# Side-chain changes in a minibinder against human StAR-related lipid transfer protein 4

A loop tryptophan is the landmark of this site on human StAR-related lipid transfer protein 4, and the starting design, a helical minibinder of 91 residues, surrounds it with hydrophobic side chains. All structures and binding outcomes here are computed, and none comes from an experiment.

Target sequence: MEGLSDVASFATKLKNTLIQYHSIEEDKWRVAKKTKDVTVWRKPSEEFNGYLYKAQGVIDDLVYSIIDHIRPGPCRLDWDSLMTSLDILENFEENCCVMRYTTAGQLWNIISPREFVDFSYTVGYKEGLLSCGISLDWDEKRPEFVRGYNHPCGWFCVPLKDNPNQSLLTGYIQTDLRGMIPQSAVDTAMASTLTNFYGDLRKAL

Starting binder: SSALNHDELIEAAFQSFVQVLRELHAEGIIGEVTPEQIEAFRRNGDNPKEIQRMQAELFTPEQLQIIRRRTRALFDAAVARADAEERRRRQ

Predicted starting complex, target first:
């Protein structure tokens, strides 16, 4: 159904793109939201007419535990307050899969429910892990959802050197929600989504 | 960019939602939403899945489409008013 004839090459390109984002200089980012536990920044995306968001915060757990909660799997629905369904459509070797997931409406349904079909890849990164993804063009669509598109995105998780039971979790997200949504609503929804993600994850660990 | 910050945008979205509920009730399209239920919507505002569940308990899919369209319209108008006021203030 999907034409990923060279999955390893595709996964490597995705990983390298995320590593490139993780190297973007600090002065290229503008703070979008800051709480005591999470900072969210944004910069213009090079992939679409919109923004690339960065989120960062410390989680009081080990890298493997954190990424195991984030990567595709049924436990994601147990803790994630935005994700309403998750189906694994294809599995590949080397921790790659294709998943279809849906999100609840946001801002009291000003942003209607979305669906995404993403390639997902989890791989080692320094002393930690990277779980990254990108949407695919997928023919089957369901009428109750707007089909969104995630441009290259992912979560880096590395242990803190001076606190081995803590990890630094950094995310890069650039989602085309589609539809004619004002940018201010998109910014608000993305900032809220990212801060809630950390809160939800902390409760689940 | 908007003249409203994120917290102000969240509040505008919520107040638009509440206002639409009042209007649709007055129009006979939906039943009454009690003050307790409105407070529950506010309290759960950081949990989209719970908000969606609560809305599905109270409203049909057809009613939810109407609520969404009208809430979006009021929200867009509120944002536009704030932006216009900011432009006027800067002139």
């Amino acid at each position: 159904m999907e034409g990923l004839s060279d999955v390893a090459s595709f996964a490597t390109k995705l990983k390298n793109t995320l590593i490139q984002y993780h190297s973007i200089e600090e002065d290229k980012w503008r703070v979008a939201k800051k709480t005591k536990d999470v900072t969210v920044w944004r910069k213009p995306s090079e992939e679409f007419n919109g923004y690339l968001y960065k989120a960062q915060g410390v989680i009081d757990d080990l890298v493997y535990s954190i990424i195991d909660h984030i990567r595709p799997g049924p436990c994601r629905l147990d803790w994630d307050s935005l994700m309403t369904s998750l189906d694994i459509l294809e599995n590949f070797e080397e921790n790659c899969c294709v998943m279809r997931y849906t999100t609840a409406g946001q801002l009291w349904n000003i942003i209607s429910p979305r669906e995404f079909v993403d390639f997902s890849y989890t791989v080692g990164y320094k002393e930690g892990l990277l779980s990254c993804g990108i949407s695919l063009d997928w023919d089957e669509k369901r009428p109750e959802f707007v089909r969104g598109y995630n441009h290259p995105c992912g979560w880096f998780c590395v242990p803190l050197k001076d606190n081995p039971n803590q990890s630094l979790l950094t995310g890069y997200i650039q989602t085309d929600l589609r539809g004619m949504i004002p940018q201010s609503a998109v910014d608000t929804a993305m900032a809220s989504t990212l801060t809630n993600f950390y809160g939800d994850l902390r409760k689940a660990l | 960019s908007s003249a409203l910050n994120h917290d102000e945008l969240i509040e505008a979205a919520f107040q638009s939602f509440v206002q639409v509920l009042r209007e649709l009730h007055a129009e006979g399209i939906i039943g009454e939403v009690t003050p307790e239920q409105i407070e529950a919507f506010r309290r759960n505002g950081d949990n989209p899945k719970e908000i969606q569940r609560m809305q599905a308990e109270l409203f049909t899919p057809e009613q939810l489409q109407i609520i969404r369209r009208r809430t979006r319209a009021l929200f867009d108008a509120a944002v536009a008013r704030a932006d216009a006021e900011e432009r006027r203030r800067r002139q």

The tryptophan, target Trp108, meets binder Ile10, Ala13, Phe14, Phe17, Phe41 and Ile51. Each mutant is compared with the parent sequence, meaning the best design so far. Substitutions are always in the binder, and target residues are labelled as such.

Mutant 1. I10E/Q52I is predicted to diminish binding. In helix 1, Glu10 trades isoleucine's packing against target Trp108 and Thr188 for a hydrogen bond to target Ser192. In helix 3, Ile52 still touches target Ala104 but lacks the amide that bonds to the backbone of target Gly105. Either loss could be responsible.

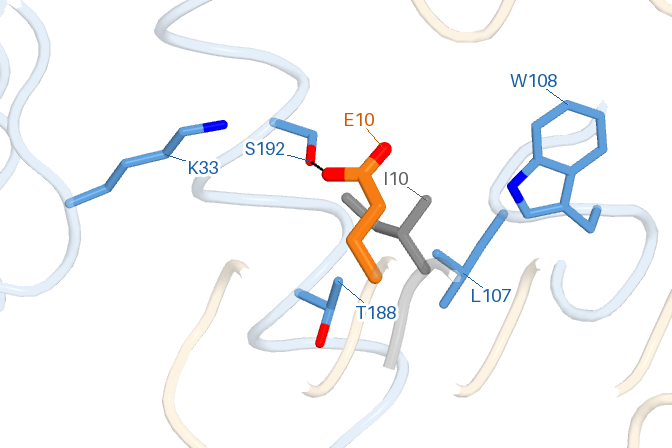
I10E near target Trp108, Thr188 and Ser192, with the old side chain gray, the new one orange and target residues blue. These views use one predicted model apiece and draw its polar contacts as dashes; some don't hold up in repeat predictions, and the text doesn't count them.

Mutant 2. I10E/A78Y scores slightly above the parent sequence. Glu10 again leaves target Trp108 and Thr188, this time resting against target Leu107, while position 78 in helix 4 has no lasting target contact as either alanine or tyrosine. The contacts do not explain the small gain. Both substitutions are carried forward.

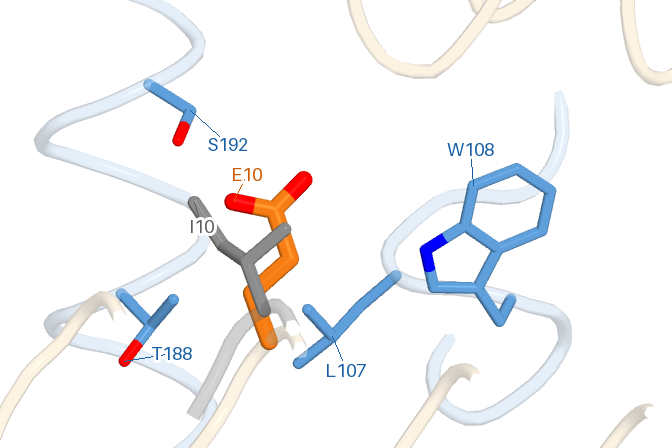
I10E with target Leu107, Trp108, Thr188 and Ser192.

Mutant 3. With L9Y/K49M, computed binding goes down. Tyr9 in helix 1 keeps leucine's contact with target Ser184 and adds target Thr188. In helix 3, Lys49 hydrogen-bonds to the backbone of target Leu77, Asp80 and Met83, as suits an ammonium group among carbonyl oxygens. Methionine loses these bonds, a plausible cost, though its effect cannot be separated from the tyrosine's.

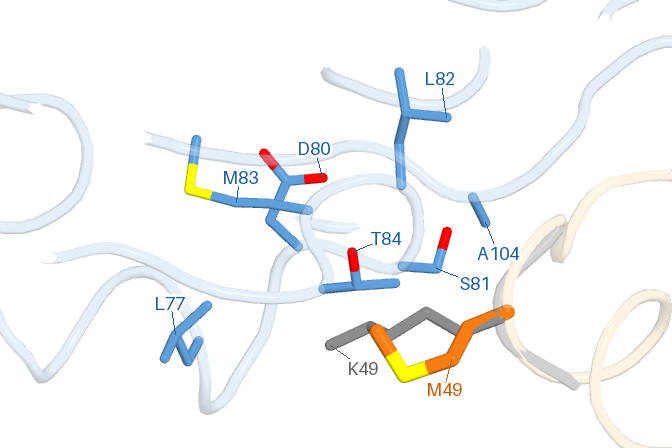
K49M with target Leu77, Asp80, Ser81 and Met83.

Mutant 4. D46L/K49W scores below the parent sequence. Loop residue 46 gives up a backbone hydrogen bond to target Asn196 and leans on target Trp108, which binder Phe41 leaves. Trp49 lies against target Asp78, Trp79 and Ser81 with none of lysine's hydrogen bonds. The added nonpolar surface apparently fails to repay the lost polar contacts.

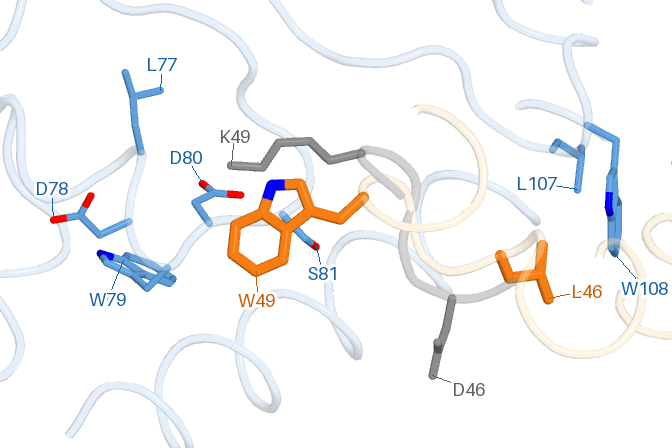
K49W and D46L with target Asp78, Trp79, Ser81 and Trp108.

Mutant 5. N47L/T71I leaves predicted binding about the same. Loop residue 47 only grazes target Ser81 before and after. In helix 4, Ile71 turns threonine's glancing touch on target Ile110 into hydrophobic packing, but the pair brings no net benefit and is not kept.

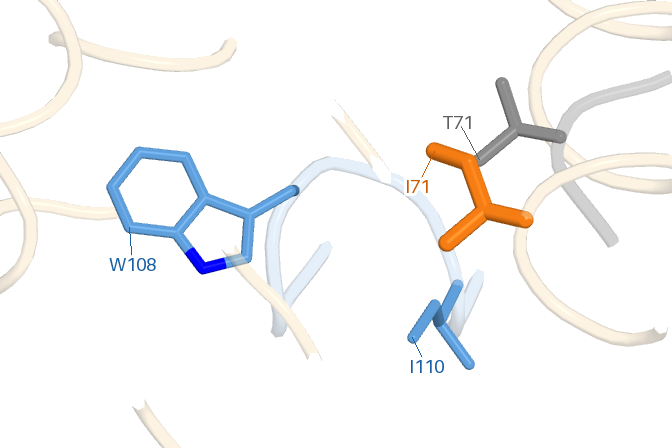
T71I with target Trp108 and Ile110.

Mutant 6. Computed binding goes down for N47H/R72H. His47 sits more closely against target Ser81. In helix 4, His72 exchanges arginine's hydrogen bond to the backbone of target Met180 and contact with target Ile181 for packing against target Ile110 and Pro182. Binder Leu9 and Glu10 also lose contacts, so the cause may be spread across the interface.

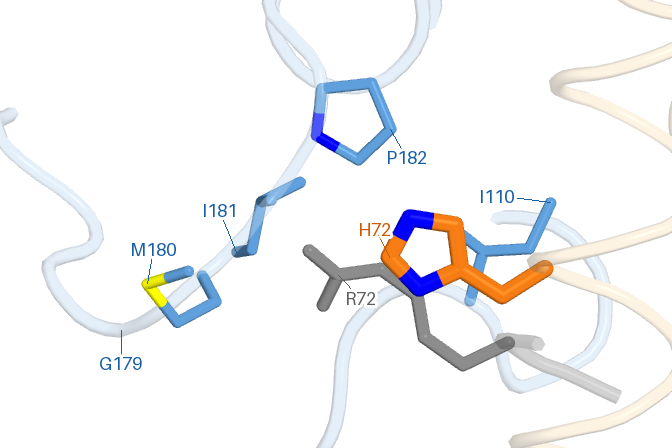
R72H with target Ile110, Met180, Ile181 and Pro182.

Mutant 7. S1G/N47D scores about level with the parent sequence, which is retained. Residue 1 has no stable target contact in either form, and Asp47 settles against target Ser81, which asparagine only brushes. Both positions seem peripheral.

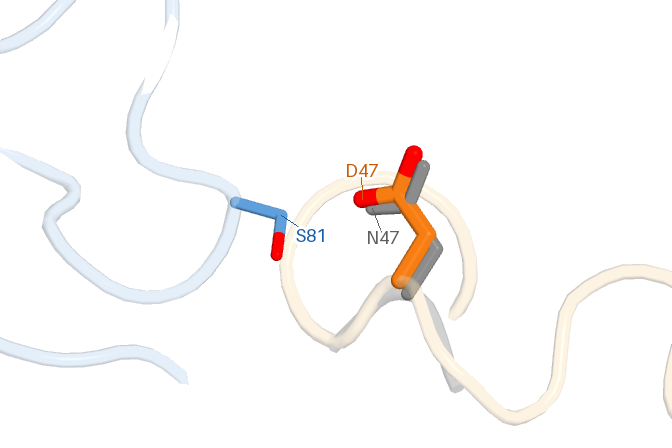
N47D beside target Ser81.

Mutant 8. H6F/K49R makes little difference to computed binding. In helix 1, His6 touches target Asp187 and Thr188, whereas Phe6 covers target Lys33, Thr188, Ala191 and Ser192. Arg49 reproduces lysine's hydrogen bonds to the target backbone, suggesting that another cationic donor can fill this role. Neither substitution is kept.

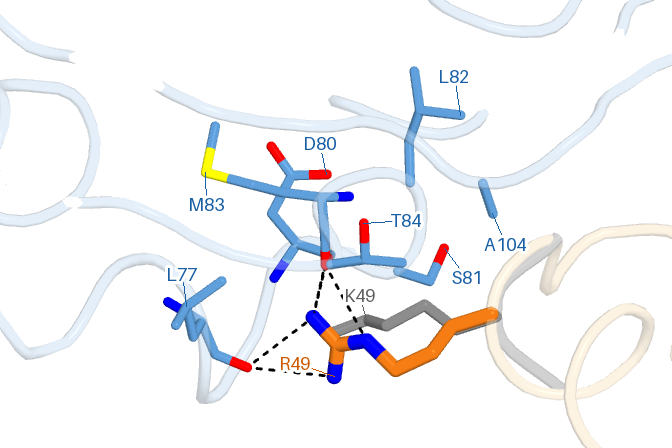
K49R with target Leu77, Asp80, Ser81 and Met83.

Mutant 9. For L9H/R72L, predicted binding holds roughly steady. Residue 9 shifts from target Ser184 to target Thr188. Leu72 loses the bond to target Met180 and meets target Ile110 and Pro182, much as histidine does in mutant 6, so that bond may be dispensable. The parent sequence stays.

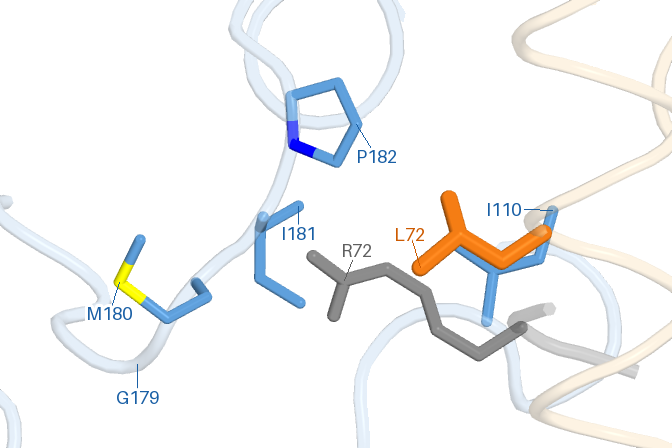
R72L with target Ile110, Met180, Ile181 and Pro182.

Mutant 10. L9F/Q55L is predicted to diminish binding. Phe9 touches target Ser184 just as leucine does, finding no new partner for its ring. In helix 3, Leu55 cannot make glutamine's hydrogen bond to target Asn109 and hardly reaches that residue, which may account for the decline.

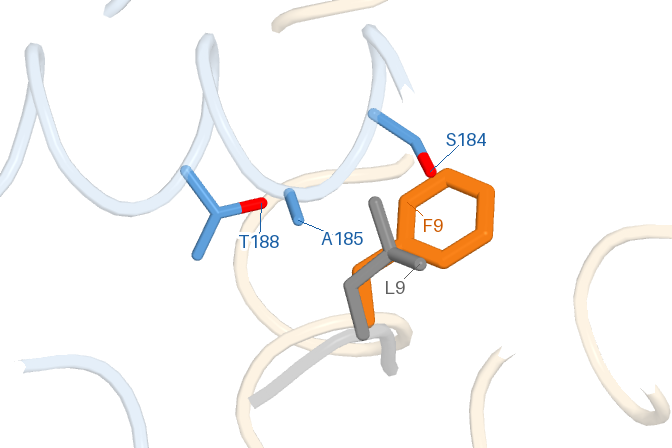
L9F with target Ser184, Ala185 and Thr188.

Mutant 11. L9R/A13V is predicted to boost binding. Where leucine touches target Ser184, Arg9 lies along target Thr188 and hydrogen-bonds to it. One helical turn away, Val13 keeps alanine's contacts with target Leu107 and Trp108 and extends to target Ile110. A donor for the threonine and a fuller fit against the hydrophobic loop could each contribute. Both substitutions join the parent sequence.

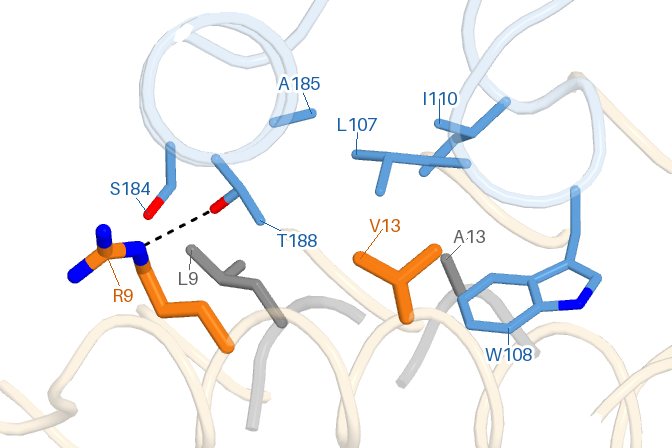
A13V and L9R with target Leu107, Trp108, Ile110 and Thr188.

Mutant 12. R68D/R72L scores about the same as the updated parent sequence. Asp68 in helix 4 still hydrogen-bonds to target Asn109 but loses arginine's reach to target Ile110 and Ser112. Leu72 gives up bonds to the backbone of target Ile110 and Met180, while removing a positive charge near target Arg114. Lost contacts and relieved repulsion may cancel, and the pair is set aside.

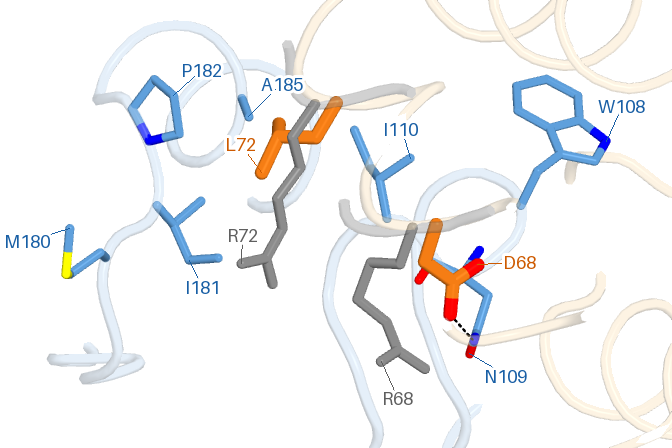
R72L and R68D with target Asn109, Ile110, Met180 and Pro182.

Mutant 13. With E10N/Q52Y, computed binding goes down. Asn10 stays against target Trp108 but lacks the hydrogen bond to target Ser192 that Glu10 makes in the current parent sequence. Tyr52 leaves target Ala104 and Gly105 for target Asn109 and Pro113. As in mutant 1, replacing Gln52 accompanies a decline, which suggests that its hydrogen bond matters, although neither mutant isolates it.

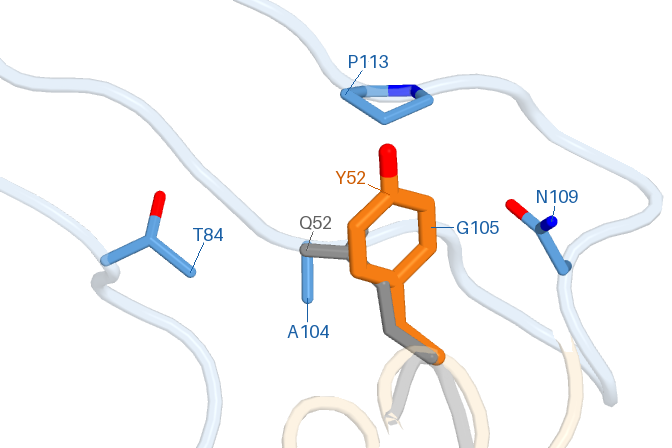
Q52Y with target Ala104, Gly105, Asn109 and Pro113.

Mutant 14. Predicted binding is essentially unchanged by K49M/D76R, which is not carried forward. Met49 again loses lysine's side-chain hydrogen bonds while keeping the backbone bond to target Ser81. In helix 4, Arg76 loosens aspartate's contact with target Pro182. The contacts do not explain this tolerance, which cautions against blaming methionine alone for mutant 3.

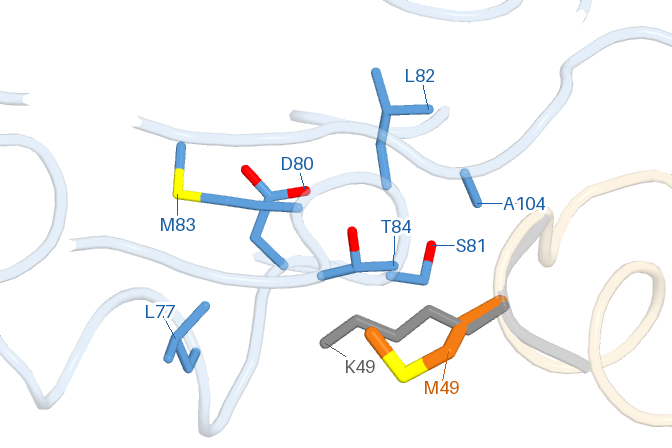
K49M with target Leu77, Asp80, Ser81, Met83 and Thr84.

Mutant 15. Computed binding goes up slightly with M54L/R72L. Residue 54 in helix 3 makes no persistent target contact before or after. Leu72 sheds arginine's hydrogen bonds and its charge near target Arg114, and nestles among the nonpolar target residues Ile110, Ile181 and Pro182. Because R72L also appears in two neutral mutants, the gain may depend on its partner substitution. Both are kept.

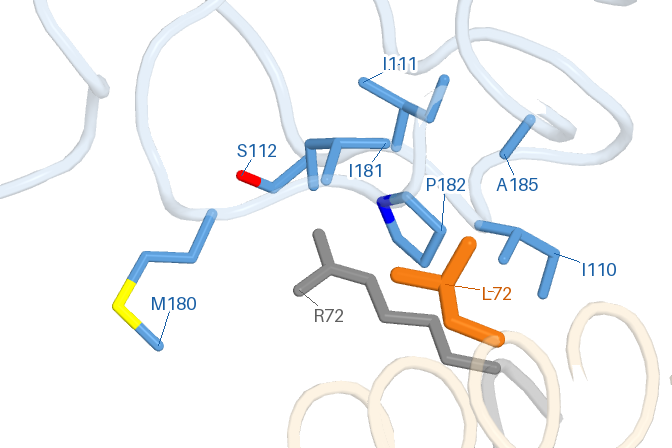
R72L with target Ile110, Ile181 and Pro182.

Mutant 15 is the best design overall. It carries L9R/I10E/A13V/M54L/R72L/A78Y and scores far above the starting binder, with a confidently predicted interface.

Final binder: SSALNHDEREEAVFQSFVQVLRELHAEGIIGEVTPEQIEAFRRNGDNPKEIQRLQAELFTPEQLQIIRRRTLALFDAYVARADAEERRRRQ

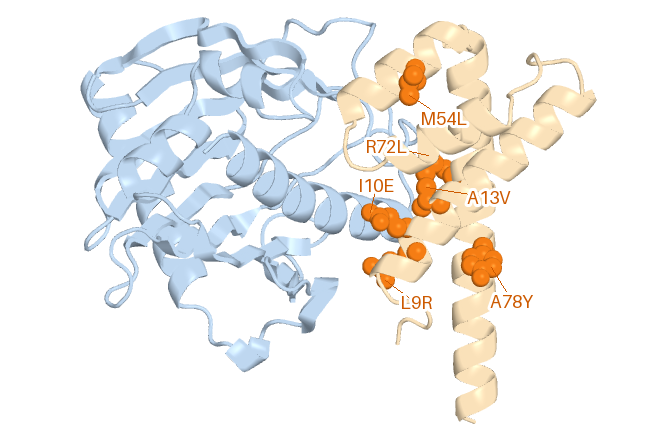
The final complex, with the target pale blue, the binder pale orange and side chains that differ from the start as orange spheres.

The predictions favor a hydrophobic cradle for target Trp108, built from binder Val13, Phe14, Phe17 and Ile51. Along helix 1, they favor polar side chains that both pack and hydrogen-bond, with His6, Arg9 and Glu10 engaging target Thr188 and Ser192. The clearest predicted gain comes from Arg9 and Val13 together. In helix 4, leucine at position 72 suits the nonpolar patch around target Ile110 and Pro182, though arginine does about as well.

In helix 3, the predictions favor hydrogen-bonding side chains: Gln52 for target Gly105, Gln55 for target Asn109, and lysine or arginine at 49 for the backbone of target Leu77, Asp80 and Met83, although methionine is tolerated in one setting. They argue against nonpolar or aromatic replacements for those glutamines, and against tyrosine or phenylalanine at 9, tryptophan at 49 and histidine at 72. Each of these cautions is inferred from paired substitutions.